# A two-helix minibinder against an actinomycete RICIN domain-containing protein

The surface this binder covers, on a RICIN domain-containing protein from Actinomycetes, combines strands bearing valine and phenylalanine, loops with exposed backbone, and a leucine-rich helical stretch near the N-terminus.

Target sequence: MRLFVTTAALLLAGTGLLADAAGASAATSSRGPEAHSAAQSFNQIRNAAFSQCIDAPGGALNVQLRLAPCSRSTGTRLWTFVPTGAANTFFVVNRASGFCMEVNNGTSTPGETVDEFTCNGSAAEQWVAEGLTLRHAGTNQCLDTVGGRGSNLMQFTCGQAVPAGAQSWIIE

Starting binder, 69 residues: SIQELYEKAKEQLKDYKFVYKENKKRYKNYKSKKGYSKKLVEAVKYFVEFLKEVIEELEELIEELKKLQ

This is the structural model for those sequences.
């Protein structure tokens, strides 16, 4: 009973209305993962450096996520943030597949692939929204791109984006 | 405002219900087929149960917000 009430309060706190999240809402962009966290149904997640959106090709299990041209009519390029109950921590769920964004292999090696997998609640599927970044809860690394437009996503050391903005994500 | 919070909670409830429905279907499919580990099937079952509890709390919260308007 108390856990359920606590969970609901955390869900609303993610919107900034119950937990006095005014300080958190001071993030650079009102469209970043932290500011957006619980406010919207399904949205595209756009890379600031390359102006392309996260896609799960074919909505397939274990498919590597990649950048692709943004499209609000393409369900594999739309995602929702489902709070885990921990502060600013979310499952990121694909509209087309219902799978969760995860880091494969369970290793913390920078450059490990990001794919989608059956939602199972594990730390491999949990992402901490901090300003414009998405930090993997299990490995403490940030969502990044292997290269430019059309490239696969990876986890990489937070703060070491090349080019600037490669670890910055706009929810829209 | 209470009205703003109510609208956001309703939108969030729609997202949770979609995720719940898709993963409930997945759980049933995985449970009935061979080739999926018992560990994975049980993890998906736990996730589905987690979503159900959150949905119930959201529904209760939405009702409380409705009363405050």

All structures and effects on binding come from calculation, not experiment. Each design is compared with its parent, the best design up to that point.

## Tyrosine in place of Asn23, asparagine in place of Phe50

Binder Asn23, on the first helix, grazes target Gly98 and Cys119; Phe50, on the second, rests against target Thr84. The pair comes out ahead in the prediction and is carried forward.

Tyr23 packs against Gly98 and Cys119 and hydrogen-bonds to their backbone, while Asn50 bonds to the backbone of target Pro83. Both plausibly suit exposed peptide groups, but their contributions cannot be separated.

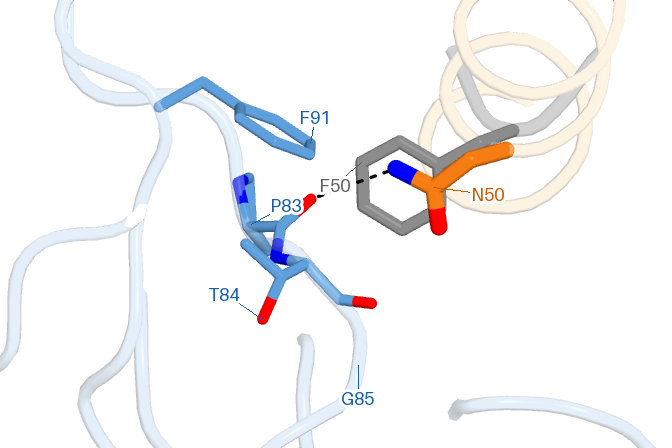
Asparagine in place of Phe50 near target Pro83 and Thr84, with the old side chain gray, the new one orange and target residues blue. These views use one predicted model apiece and draw its polar contacts as dashes; the text follows the consensus of the predictions, so the two can differ.

## Isoleucine in place of Glu11

Binder Glu11, on the first helix, only brushes target Ala39 and Ser41. Computed binding goes up sharply, and this design becomes the parent.

Ile11 packs against target Ala39, Gln40 and Ser41. A branched hydrocarbon can probably cover this loop without the cost of stripping water from a carboxylate.

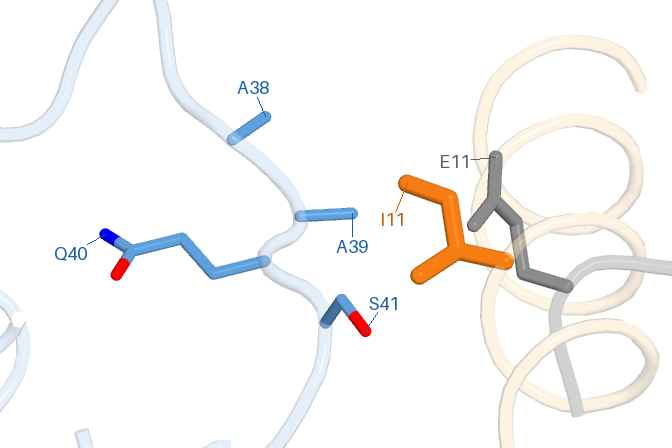
Isoleucine in place of Glu11, beside target Ala39, Gln40 and Ser41.

## Histidine in place of Asp15, methionine in place of Leu61

Binder Asp15, on the first helix, nestles against target Ser41 and Phe42, hydrogen-bonding to the serine and to the phenylalanine's backbone. Leu61, on the second, hardly reaches target Leu11. The calculation strongly disfavors the pair.

No reliable arrangement of the complex emerges. Losing the aspartate's bonds is the likelier cause, though methionine may contribute.

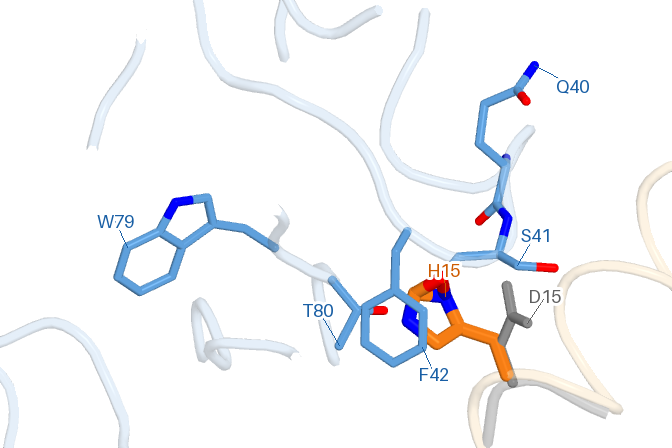
Histidine in place of Asp15, near target Ser41 and Phe42.

## Lysine in place of Asp15, leucine in place of Val44

The parent's Asp15 holds the target's Ser41–Phe42 loop, while its Val44, on the second helix, skims target Thr118, Cys119 and Asn120. Together the replacements are predicted to be very damaging.

The binder's placement becomes uncertain. Lysine cannot accept hydrogen bonds as aspartate does, although the larger leucine could also interfere.

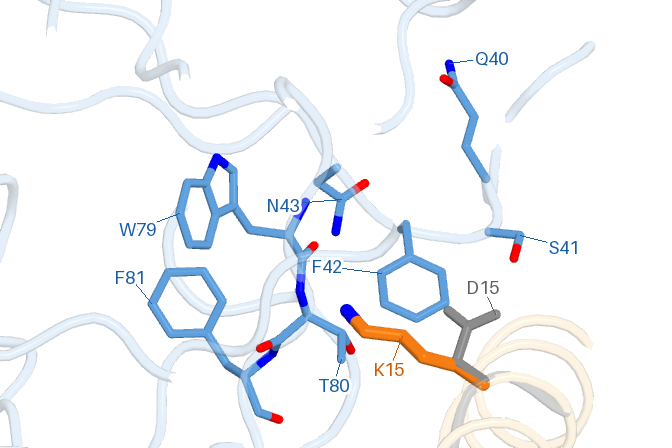
Lysine in place of Asp15, overlaid on the parent complex near target Ser41 and Phe42.

## Glutamine in place of Arg26

Binder Arg26, on the first helix, hydrogen-bonds to the backbone of target Ser97 and lies against Gly98. This design falls far behind in the prediction.

Gln26 makes only glancing contact with target Ser97 and Thr118. The shorter side chain apparently cannot match arginine's reach to the backbone carbonyl.

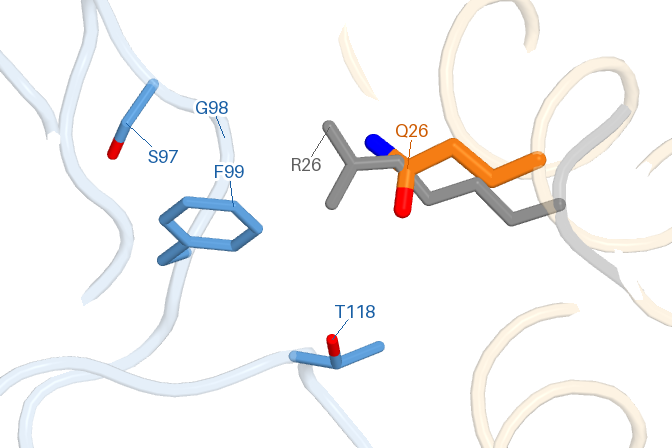
Glutamine in place of Arg26, with target Ser97, Gly98 and Thr118.

## Leucine in place of Asp15, lysine in place of Phe47

Binder Asp15 bonds to target Ser41 and Phe42, and Phe47, on the second helix, packs against target Phe91 and Cys119. The combination is computed to be highly unfavorable.

There is no dependable model of the complex. Either change could be responsible, since one removes hydrogen bonds and the other brings charge to a nonpolar patch.

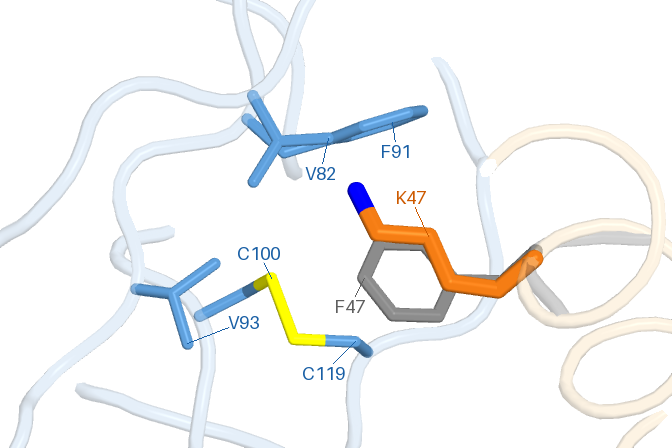
Lysine in place of Phe47, overlaid on the parent complex near target Phe91 and Cys119.

## Tyrosine in place of Phe47

The ring of binder Phe47 sits against target Phe91 and Cys119. With a hydroxyl added, computed binding goes down steeply.

The binder has no well-defined position, so contacts cannot explain the result. The patch may lack either room or a hydrogen-bonding partner for the hydroxyl.

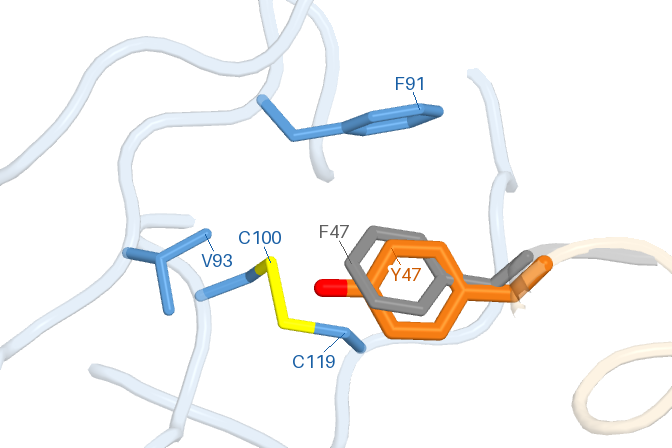
Tyrosine in place of Phe47, overlaid on the parent complex near target Phe91, Val93 and Cys119.

## Leucine in place of Tyr16

Binder Tyr16, on the first helix, lies along target Phe81, Val82 and Pro83 and hydrogen-bonds to the Phe81 backbone. The replacement is heavily disfavored by the calculation.

The prediction settles on no trustworthy complex. Leucine lacks both the flat ring and the hydroxyl, which this strand probably needs.

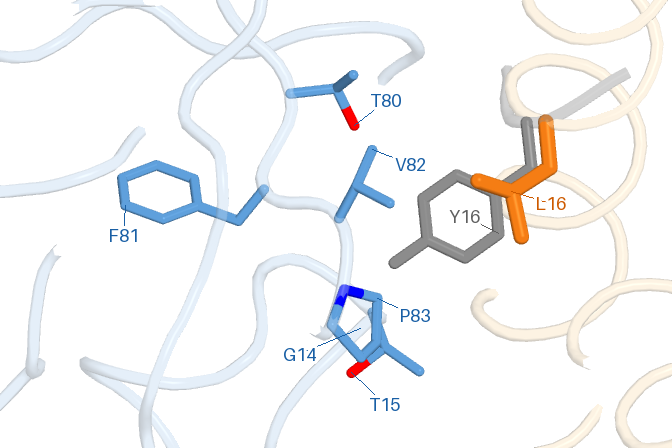
Leucine in place of Tyr16, overlaid on the parent complex near target Phe81, Val82 and Pro83.

## Glycine in place of Ala43

The methyl group of binder Ala43, on the second helix, presses on target Asn120. Removing it is predicted to be highly advantageous, and Gly43 is kept.

Glycine lightly touches target Cys119, Asn120 and Gly121, and the binder shifts. Its Ala9 and Gln12 now meet target Leu10, and its Leu40 meets target Thr118. Glycine usually costs helix stability, but here the freed space seems to allow better seating.

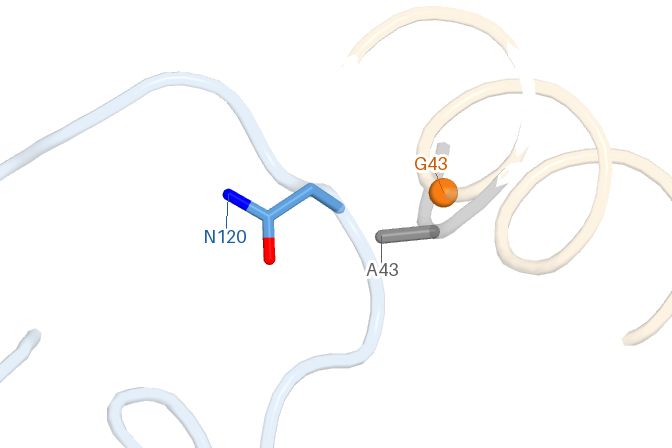
Glycine in place of Ala43, opposite target Asn120.

## Aspartate in place of Gly43, methionine in place of Glu53

Binder Gly43 lies by the target's Asn120 loop, and Glu53, on the same helix, forms a salt bridge with target Arg2. The design comes out behind in the prediction.

Asp43 packs against Asn120, while Met53 scarcely touches Arg2. Binder Leu40 loses target Thr118, and binder Asn50 loses its bond to Arg2. Renewed crowding, the missing charge pair, or both could account for this.

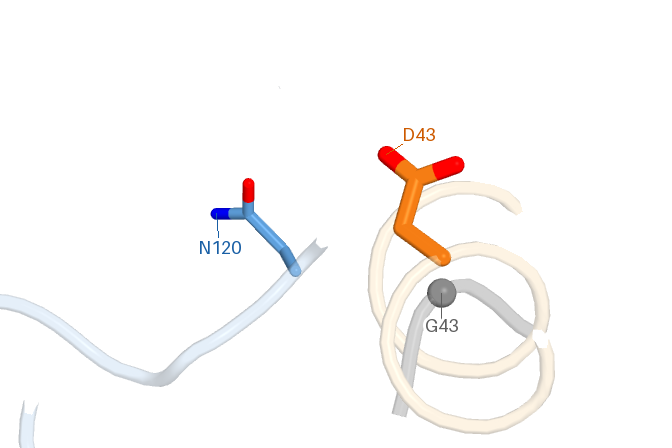
Aspartate in place of Gly43, opposite target Asn120.

## Serine in place of Tyr23

Binder Tyr23 covers target Gly98 and Cys119 and bonds to their backbone. Computed binding goes down.

Ser23 finds no lasting contact, and binder Phe18 loses its packing against target Phe42. A hydroxyl alone appears insufficient without the ring to carry it across the gap.

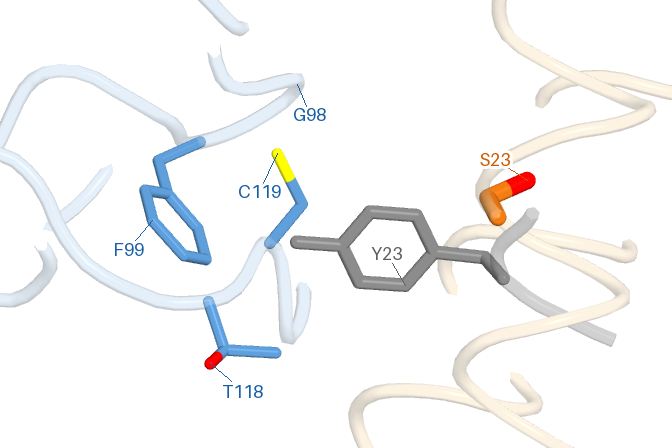
Serine in place of Tyr23, with target Gly98 and Cys119.

## Serine in place of Asp15, glutamate in place of Asn50

Binder Asp15 engages target Ser41 and Phe42, while Asn50 hydrogen-bonds to target Arg2 and the Pro83 backbone. The pair is predicted to be severely damaging.

The binder lies in a different orientation: Ser15 bonds to the backbone of target Gly98 and Cys119, and Glu50 has no stable partner. Both original attachments are gone, so neither replacement can be singled out.

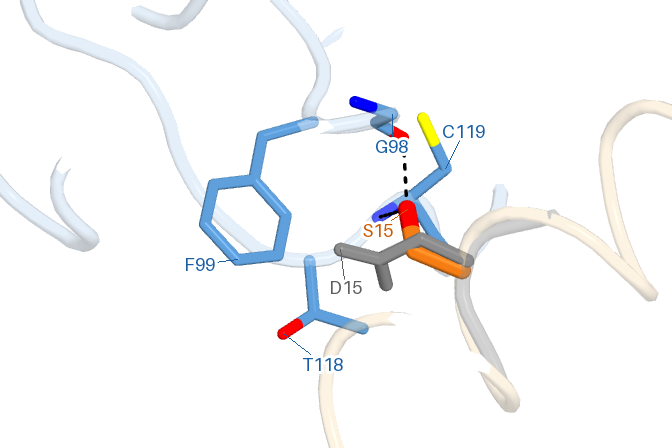
Serine in place of Asp15 near target Gly98 and Cys119, with the parent overlaid on the new arrangement.

## Tyrosine in place of Asp15

Binder Asp15, with its bonds to target Ser41 and Phe42, is here changed alone. The result is computed to be very unfavorable.

Tyr15 packs against both residues but bonds to neither. The binder shifts, losing contacts with target Leu10 and Val93. As in the paired changes at this position, the compact carboxylate seems hard to replace.

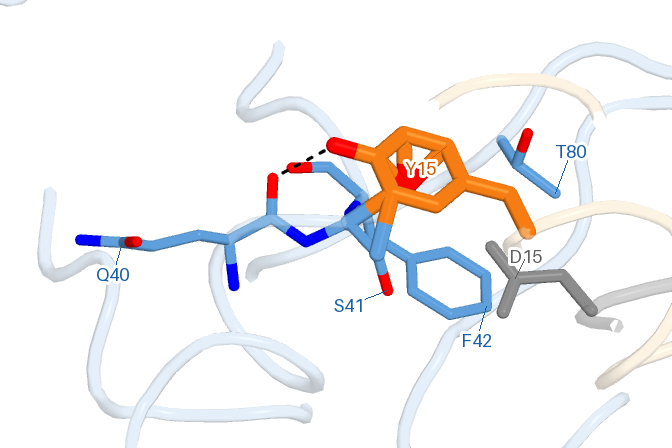
Tyrosine in place of Asp15, beside target Ser41 and Phe42.

## Lysine in place of Glu7, leucine in place of Lys8

On the first helix, binder Glu7 grazes target Ala39, and Lys8 bonds to the backbone of target Ala13 near the like-charged target Arg31. The pair is predicted to be tolerated, with essentially no change, and the parent stays.

Lys7 makes no persistent contact, and Leu8 packs against Ala39. New packing and reduced repulsion may offset the lost hydrogen bond.

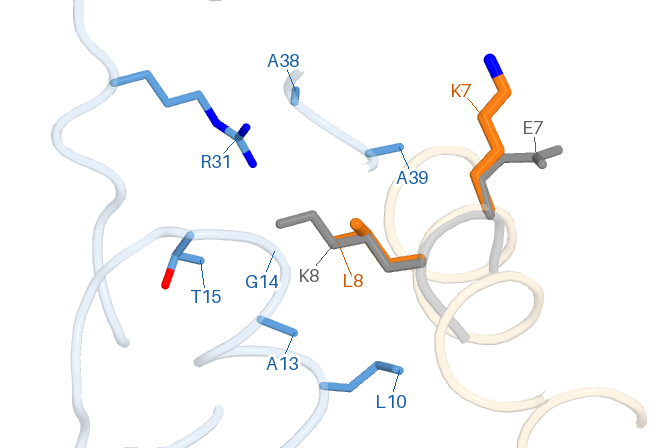
Lysine in place of Glu7 and leucine in place of Lys8, near target Ala13, Arg31 and Ala39.

## Asparagine in place of Gln12

Binder Gln12, on the first helix, packs against target Leu10 and hydrogen-bonds to target Thr80. Computed binding stays about level, and the parent is retained.

Asn12 merely brushes target Ala13 and Gly14, while binder Leu58 picks up Leu10. The glutamine's contacts appear dispensable or readily compensated.

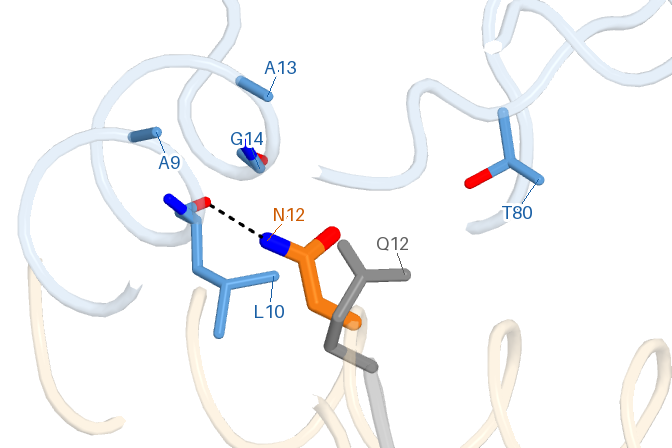
Asparagine in place of Gln12, with target Leu10, Ala13, Gly14 and Thr80.

## What the target asks of a binder

The best design carries Ile11, Tyr23, Gly43 and Asn50. It is far ahead of the start in predicted binding, and its interface is modelled with confidence.

Final sequence: SIQELYEKAKIQLKDYKFVYKEYKKRYKNYKSKKGYSKKLVEGVKYFVENLKEVIEELEELIEELKKLQ

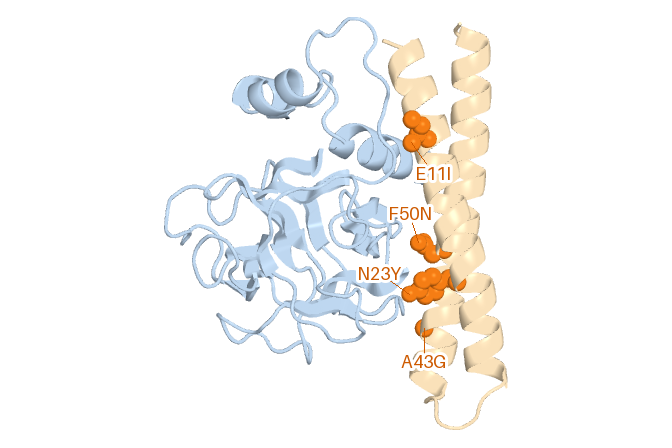
The final complex, with the target pale blue, the binder pale orange and side chains differing from the start as orange spheres.

On the binder's first helix, the predictions favor nonpolar Ile11 and hydrogen-bonding Asp15 at the target's Ala39–Phe42 loop. They also favor long side chains that reach target backbone: Tyr16 to Phe81, Tyr23 to Gly98 and Cys119, and Arg26 to Ser97.

On the second helix, they favor Phe47 against target Phe91 and Cys119, and glycine at position 43, opposite target Asn120. Binder Asn50 and Glu53 supply polar contacts to target Arg2, though neither is tested alone. Binder positions 7, 8 and 12 appear more permissive.

The calculations argue against replacing Asp15, shortening the side chains at 16, 23 or 26, adding a hydroxyl at 47, or filling the space at 43.